The target was a DUF2750 domain-containing protein from Bacteroidota.

Target sequence: MNLKEKENIIKLEPFKRYQYFIKKIADFEELWTIVNENGDYAISEVDDHSLISFWTAEEFILSNLDKGWENYRPLKICLEDLENELFKIIASENYLVNVFPINGKSGFVVSLEEFRRDLNEELDKIQ

Starting antibody Fv, with VH and VL each numbered sequentially: VH: QVQLKESGPGLVAPSQSLSITCTVSGFSLTDTSANWIRQPPGKGLEWLGMIYSKGKTNYNSALKSRLSITKDNSKSQVFLKMNSLQTDDTARYYCARGSIHFIGSGGLEYWGQGTLVTVSA VL: DIQMTQTTSSLSASLGDRVTISCRASHDIENFLNWYQQKPDGTLKLLIYYAEFLDSGVPSRFSGSGSGTDYSLTISNLEQEDVATYFCQQGESKPLTFGGGTKLEIK

The predicted pose of the binder on its target:
Amino acid sequence: MNLKEKENIIKLEPFKRYQYFIKKIADFEELWTIVNENGDYAISEVDDHSLISFWTAEEFILSNLDKGWENYRPLKICLEDLENELFKIIASENYLVNVFPINGKSGFVVSLEEFRRDLNEELDKIQ
Amino acid sequence: QVQLKESGPGLVAPSQSLSITCTVSGFSLTDTSANWIRQPPGKGLEWLGMIYSKGKTNYNSALKSRLSITKDNSKSQVFLKMNSLQTDDTARYYCARGSIHFIGSGGLEYWGQGTLVTVSA
Amino acid sequence: DIQMTQTTSSLSASLGDRVTISCRASHDIENFLNWYQQKPDGTLKLLIYYAEFLDSGVPSRFSGSGSGTDYSLTISNLEQEDVATYFCQQGESKPLTFGGGTKLEIK
Repeated sequence: MNLKEKENIIKLEPFKRYQYFIKKIADFEELWTIVNENGDYAISEVDDHSLISFWTAEEFILSNLDKGWENYRPLKICLEDLENELFKIIASENYLVNVFPINGKSGFVVSLEEFRRDLNEELDKIQ
Repeated sequence: QVQLKESGPGLVAPSQSLSITCTVSGFSLTDTSANWIRQPPGKGLEWLGMIYSKGKTNYNSALKSRLSITKDNSKSQVFLKMNSLQTDDTARYYCARGSIHFIGSGGLEYWGQGTLVTVSA
Repeated sequence: DIQMTQTTSSLSASLGDRVTISCRASHDIENFLNWYQQKPDGTLKLLIYYAEFLDSGVPSRFSGSGSGTDYSLTISNLEQEDVATYFCQQGESKPLTFGGGTKLEIK
């Protein structure tokens, strides 16, 4: 990944990182999450909500695998598997999506419905 | 170093087709988008369309019926084809690489020098 | 389509001046706004991307600002090499669209 891109993106506010995230994964058709050694998705608990976290590149995860996540590893997800498999899991478990948490701070938290709407709108712009 | 260079026909008769090749170096067409932009003499810039890293396209709807953008990643070439040319298609045609410093920003970081295409009987 | 308007088509200023070029979008473009310099020979160069980030090799006397629908490019300490036409361009949605340009001349 280009070093200047990384520097630019980490400076953005959460919603701006979310916009970048949607555009990037629609273009490159891949995203990243973290899993434990058994392959189970890492889920954060905040108040009464369970969150699954997503990033655009492994490098953002590796630089942010700090306290509480040391035993987790990055997992690449293609957009097809997100849409066909992971969305079903997120819906059945009633997870929220925590987009692009960095530097020990939360990402932009959206519902699955909002996430799917925004992603589909971006994908519809691609011919 | 990043470079883009357009190669086109110069002069085209009305109703004929335009074909322009953009040859790129210093980057891979699989890492970012390639875009086509034109500028009629003394006028502003008009985005024609783009081809994404994975080969999908997006065309300016005003021109979509006449445009085709393709690429050959192994030859580092992007191709513009435009059908049914008229005199108001006279312009300098540019290819440009999407910014890798902010993918999805729509920024066009590196431009070719452009090639003039004149549509005249 | 998102329309981009640069109401000032031509601007004259003196060496050393601070100039500001305005750009307005018909819709909120959420900082997906880029600025270009076109030299008299037709050569195009990206100056600013995402409203405020300076592209590599661009002098720090160039800066971008704005949000929503209203954006501006500022050139401080104007130099002779800054004689050019400046275009804004939105990157939020397709088609990508450009402002009409602002031609800067030194008087």

All structures and outcomes below were computed, and none was measured in the laboratory.

## Design 1

The first design combined VH Y59V, VH I103R and VL Y50E. VH Y59 had no stable target contact, and VL Y50 rested on target L12. VH I103, in CDR-H3, packed against target E5, K24 and F28 and hydrogen-bonded to E5 through its backbone. Predicted binding was much weaker than for the starting Fv, which remained the current lead. No reliable pose emerged. Placing charges at two sites of nonpolar packing may have been costly, although the mutations could not be separated.

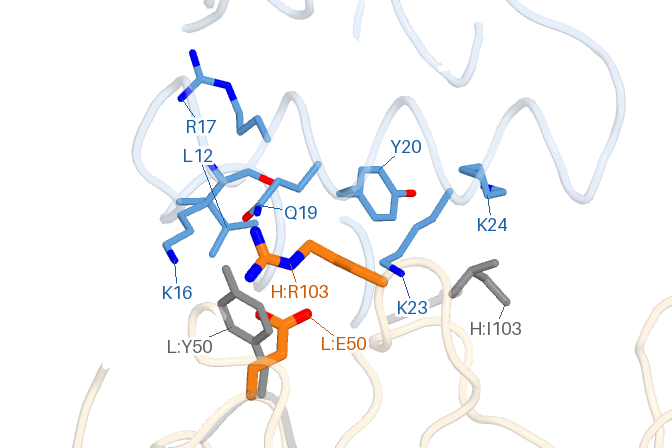
VH I103R and VL Y50E are overlaid on the lead's pose near target L12, Y20, K23 and K24, with old side chains gray, new ones orange and target residues blue. Here and below, any dashes link polar atoms that lie close in one sampled model; the description keeps to bonds found in a majority of the models.

## Design 2

Design 2 carried VH Y52I, Y59K and G104L. In CDR-H2, Y52 lay against target D27 and I126, while Y59 made no lasting contact; G104 in CDR-H3 only grazed target K23. Predicted affinity fell sharply, and the complex could not be modelled with confidence. Loss of the aromatic ring at 52 and crowding by leucine at 104 were both plausible causes.

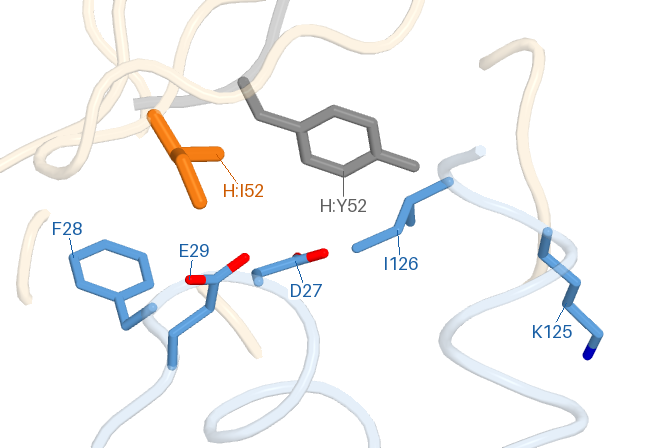
VH Y52I is shown with target D27, F28, E29, K125 and I126.

## Design 3

VH N58Y, VH I103L and VL L96V were introduced together. VH N58 had hydrogen-bonded to the backbone of target K125, VH I103 had contacted target E5, K24 and F28, and VL L96 had no regular partner on the target. The combination was predicted to be very harmful, and the binder's placement became uncertain. Tyrosine probably could not reproduce the hydrogen bond of the shorter asparagine, though either conservative change may also have contributed.

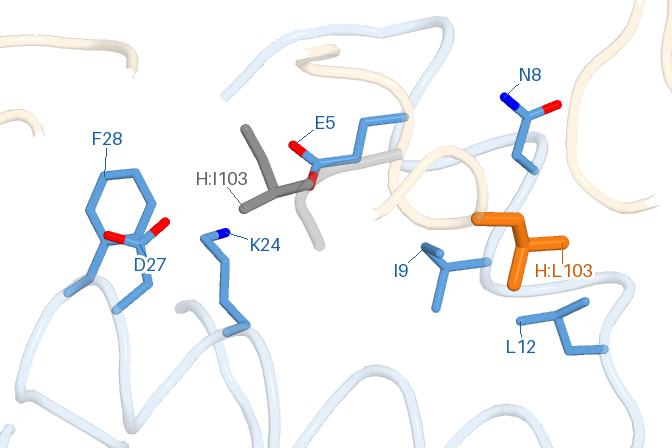
VH I103L is overlaid on the lead's pose among target E5, I9, K24 and F28.

## Design 4

This design contained VH S53T, VH G104V and VL E92P. VH S53 hydrogen-bonded to target D27 and touched F28, VH G104 brushed target K23, and the backbone of VL E92 hydrogen-bonded to K23. Predicted binding was far weaker, with no dependable pose. Branched side chains at 53 and 104 might have crowded the target helix, and proline might have distorted CDR-L3.

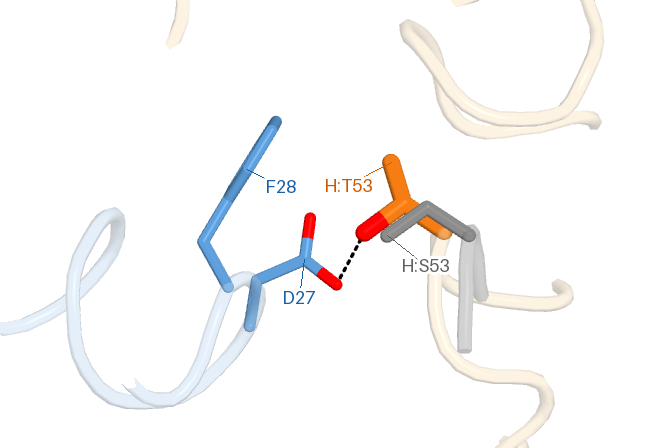
VH S53T is shown beside target D27 and F28.

## Design 5

VL F32Q was tested alone, replacing a CDR-L1 ring that packed against target Q19 and K23. The mutation caused a large fall in predicted affinity and left the binding mode unresolved. A flat aromatic face can support the long aliphatic portion of a lysine, and the flexible, polar glutamine was probably a poor substitute.

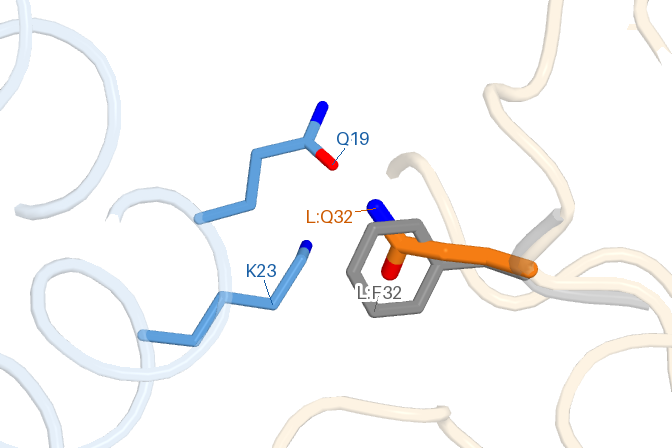
VL F32Q is overlaid on the lead's pose next to target Q19 and K23.

## Design 6

Design 6 paired VH I100F with VL Y49I and Y50G. VH I100 touched target N2, the framework residue VL Y49 packed and hydrogen-bonded with target N8, and VL Y50 covered target L12. The set was predicted to be strongly harmful, and no convincing complex was obtained. Removing two adjacent tyrosines likely stripped away support for N8 and L12; the effect of the larger residue at 100 could not be isolated.

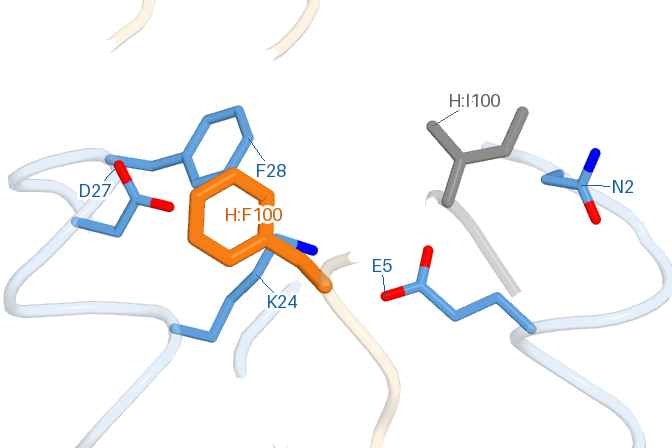
VH I100F is overlaid on the lead's pose near target N2, E5, K24 and F28.

## Design 7

VL S93T altered a CDR-L3 residue with no steady target contact. It was predicted to be harmless but offered no clear gain, so the starting Fv was kept. The threonine just reached target K125, and VH K56 picked up a contact with target Q127. The position appeared to have room for an extra methyl group without making much use of it.

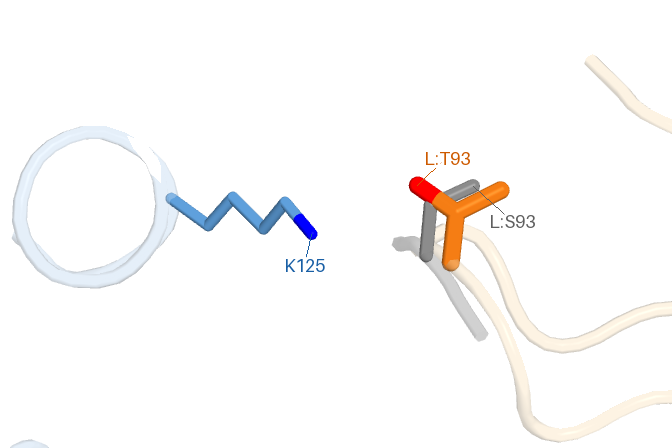
VL S93T is shown near target K125.

## Design 8

The mutations here were VH L29P, N58H and H101R. L29 in CDR-H1 did not engage the target, N58 bonded to the backbone of target K125, and H101 packed on target K4 while its backbone hydrogen-bonded to N8. Predicted binding became much weaker, and the pose was not well defined. Arginine may have been repelled by K4, proline may have disturbed CDR-H1, or histidine may have missed the backbone bond.

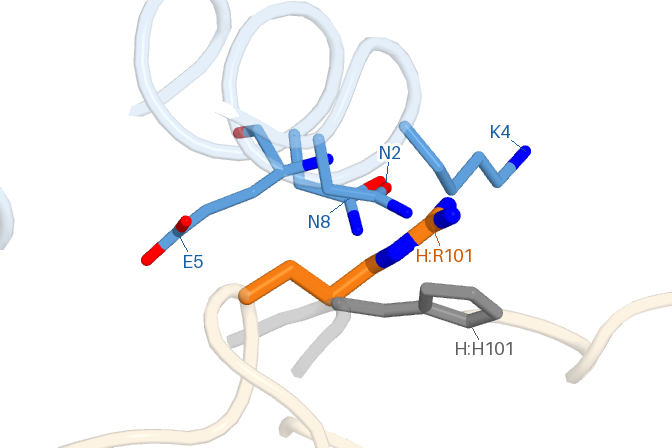
VH H101R is overlaid on the lead's pose with target N2, K4, E5 and N8.

## Design 9

Design 9 combined VH I103P with VL F32W and S93R. VH I103 had packed on target E5, K24 and F28, VL F32 had covered target Q19 and K23, and VL S93 had no persistent contact. Predicted affinity rose, and this design became the current lead with all three mutations.

VH P103 kept the packing of isoleucine but, lacking an amide hydrogen, lost the backbone bond to E5. VL W32 lay against target Y20 and K23, and VL R93 packed on target K125 despite their like charges. Elsewhere, the backbone of VL G91 gained a hydrogen bond to K23, and VH F102 reached target N8. The hydrogen bonds from VH S53 to target D27 and from VL E30 to target K16 disappeared, as did the packing of VH K56 on target I126. A broader ring at 32 and a stiffer CDR-H3 could each have helped, but no single mutation could be credited.

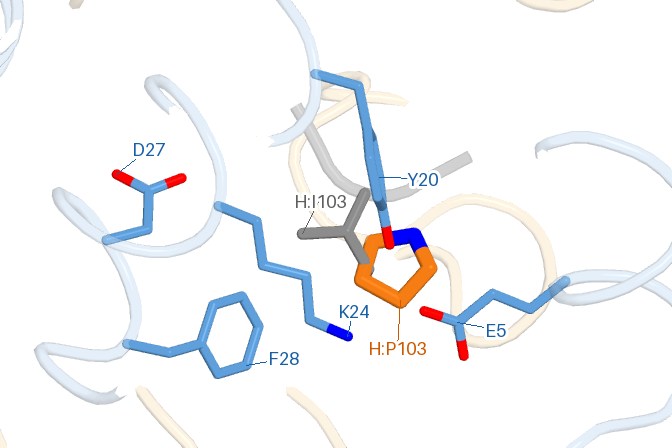
VH I103P is shown among target E5, Y20, K24, D27 and F28.

## Design 10

VH K56L replaced a CDR-H2 lysine that formed a salt bridge with E29, in a loop of the target. Relative to the current lead, predicted binding was far weaker, and no trustworthy pose remained. Leucine cannot pair with a carboxylate, which suggested that this charge pair helped to position the heavy chain.

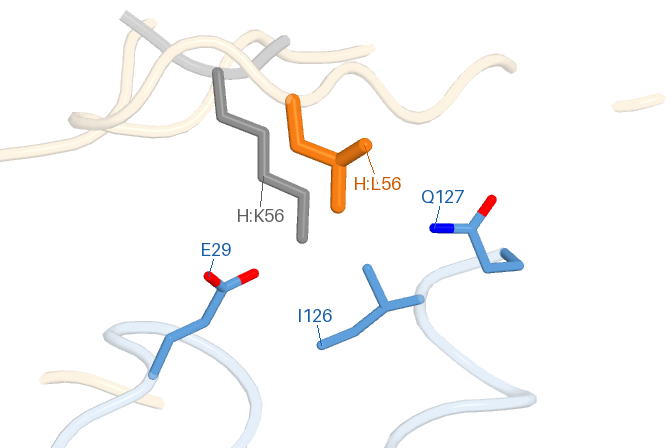
VH K56L is shown with target E29, I126 and Q127.

## Design 11

VL E92D shortened an acidic residue that, in the current lead, packed and formed a salt bridge with target K125 while its backbone hydrogen-bonded to target K23. The mutation was predicted to be helpful and was carried forward. Aspartate preserved all of these interactions, and VH F102 lost its contact with target N8. The contacts did not explain the gain, although a shorter side chain may give up less flexibility in forming the same salt bridge.

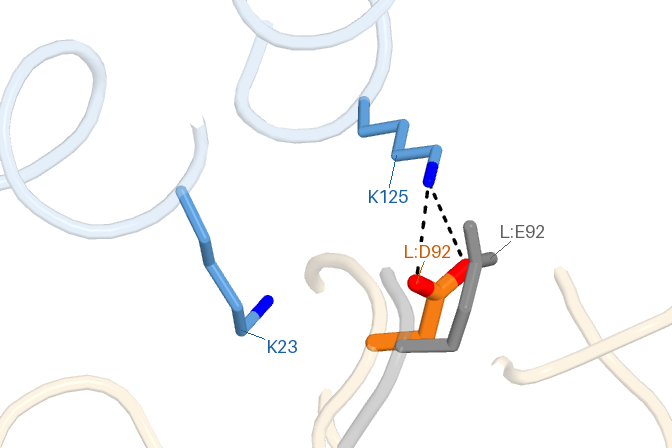
VL E92D is shown with target K23 and K125.

## Design 12

VH G104D added an acidic side chain where glycine had only skimmed target K23, D27 and F28. Predicted affinity dropped steeply. The binder shifted to a different pose, in which D104 packed on target V46 and S106 and hydrogen-bonded to S106. VH Y52 left target D27, and the salt bridges from VH K54 and K56 to target E30 and E29 were lost. Repulsion between the new carboxylate and D27 probably disfavored the original arrangement.

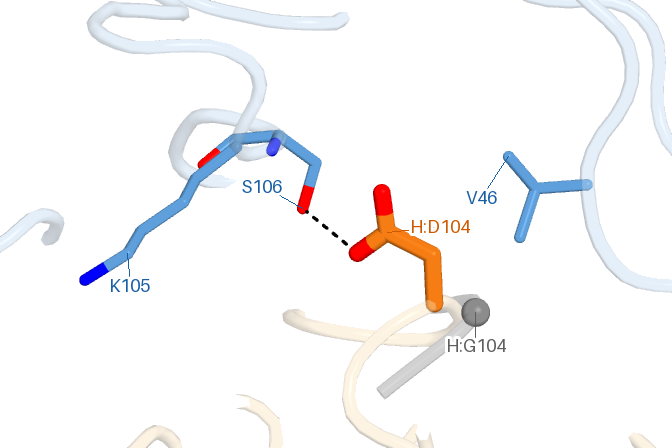
VH G104D is shown with target V46, K105 and S106, the previous binder being overlaid on the variant's pose.

## Design 13

VL Y50F removed the hydroxyl from the CDR-L2 tyrosine that rested on target L12. The predicted result was much weaker binding. The phenylalanine packed against target K16 instead of L12. The hydroxyl may have helped to orient the ring, but it had shown no hydrogen bond to the target, and the contacts did not account for so large an effect.

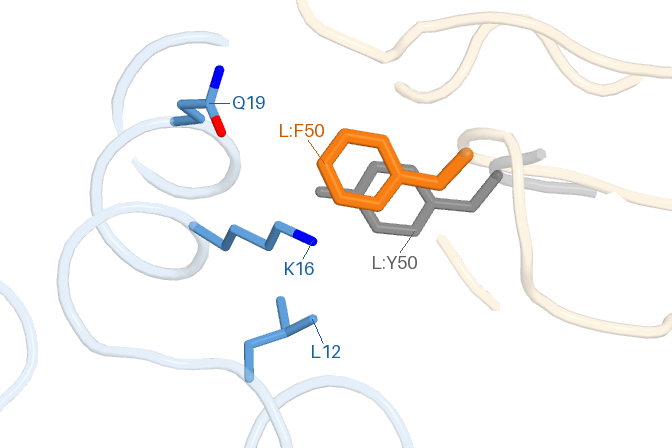
VL Y50F is shown near target L12, K16 and Q19.

## Design 14

Design 14 introduced VL W32E, Y49R and G91W. W32 had packed on target Y20 and K23, Y49 had hydrogen-bonded to target N8, and the G91 backbone had bonded to K23. Together the mutations were predicted to be highly harmful, leaving no credible pose. As with glutamine earlier, losing the ring at 32 was a likely factor, even though glutamate could in principle pair with K23. A bulky tryptophan at 91 may also have obstructed that lysine.

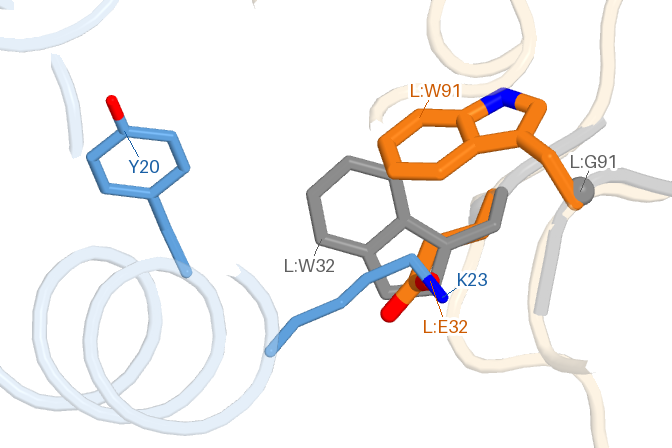
VL W32E and G91W are overlaid on the lead's pose beside target Y20 and K23.

## Design 15

VL Y49V changed only the framework tyrosine that hydrogen-bonded to target N8. Predicted binding was weaker, and the mutation was not retained. Valine made no stable target contact, while VH F102 gained packing on N8 and VL F53 on target L12. These additions apparently did not make up for the reach and hydroxyl group of tyrosine.

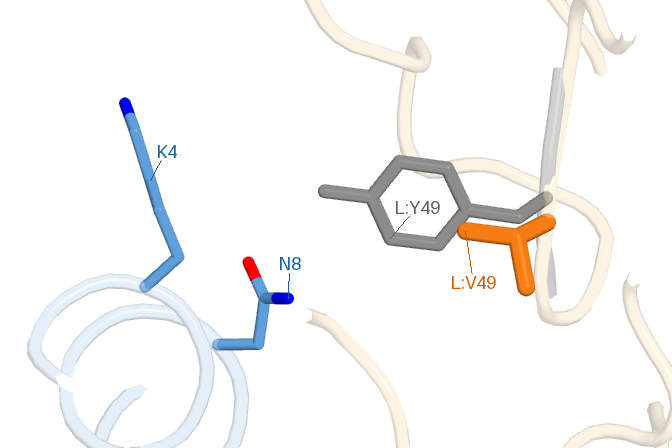
VL Y49V is shown with target K4 and N8.

## Design 16

VH G104S placed a small polar side chain at the glycine lying in light contact with target K23, D27 and F28. Predicted binding was stronger, making this design the current lead. Serine packed against K23 and D27 and formed a hydrogen bond with D27. The site seemed to suit a small, neutral hydrogen-bond donor. That reading fitted the result for aspartate and was compatible with the multiple-mutation designs containing the bulkier, nonpolar leucine or valine.

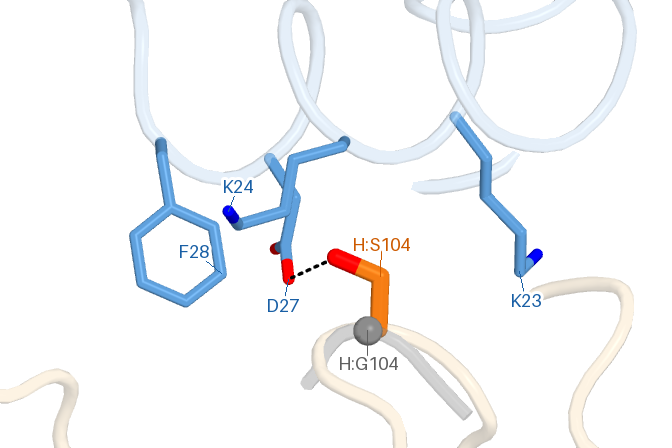
VH G104S is shown among target K23, K24, D27 and F28.

## Design 17

VH A34S modified a CDR-H1 residue that had no regular contact with the target. Predicted affinity was essentially unchanged, and the current lead was kept. Serine did not engage the target either, consistent with a small substitution away from the interface.

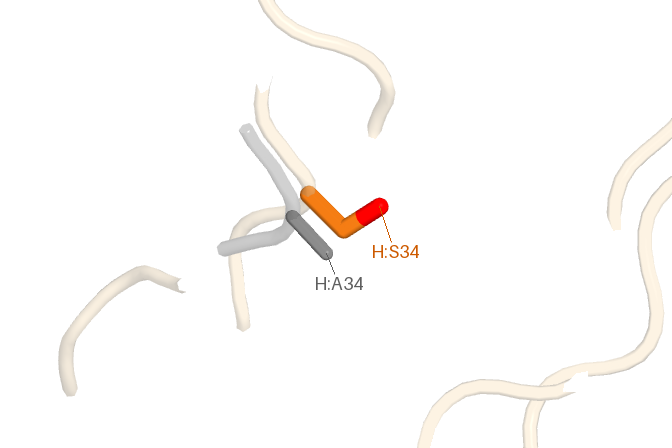
VH A34S is shown, with no target residue near enough to be drawn.

## Final design and target preferences

Design 16 was the best overall. It carried VH I103P and G104S together with VL F32W, E92D and S93R, and it had a confidently modelled interface and much stronger predicted binding than the starting Fv.

Final sequence: VH: QVQLKESGPGLVAPSQSLSITCTVSGFSLTDTSANWIRQPPGKGLEWLGMIYSKGKTNYNSALKSRLSITKDNSKSQVFLKMNSLQTDDTARYYCARGSIHFPSSGGLEYWGQGTLVTVSA VL: DIQMTQTTSSLSASLGDRVTISCRASHDIENWLNWYQQKPDGTLKLLIYYAEFLDSGVPSRFSGSGSGTDYSLTISNLEQEDVATYFCQQGDRKPLTFGGGTKLEIK

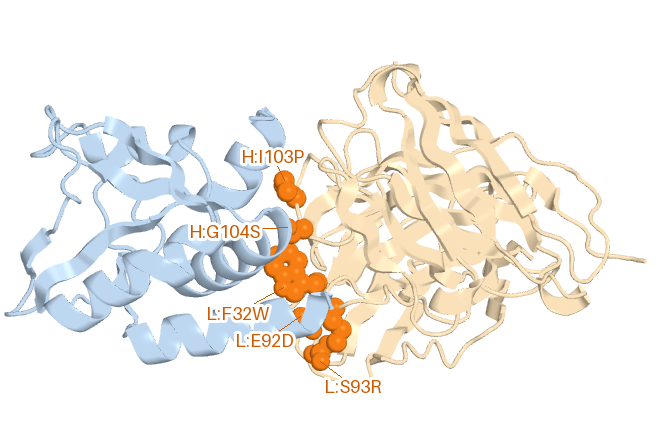
The final complex is shown with the target in pale blue, the binder in pale orange and the side chains that differ from the start as orange spheres.

The predictions favored close packing along the target helix bearing Y20, K23, K24, D27 and F28. This meant an aromatic ring at VL 32, compact nonpolar packing at VH 103 and a small hydrogen-bond donor at VH 104. VH F102 on target I9 and Y20 was also part of this surface but was never varied, and the benefits of VL W32, VL R93 and VH P103 were seen only together. Around target N8 and L12, tyrosine was preferred at both VL 49 and VL 50.

The favored charge pairs were a lysine at VH 56 for target E29 and a short acidic residue at VL 92 for target K125. VH K54 also paired with target E30, and VH Y52 and N58 hydrogen-bonded to target D27 and the I126 backbone, though none of the three was tested alone. The models argued against an acid facing D27, a polar replacement for the ring at VL 32, a nonpolar residue at VH 56, and trimming either light-chain tyrosine, even by only the hydroxyl at VL 50.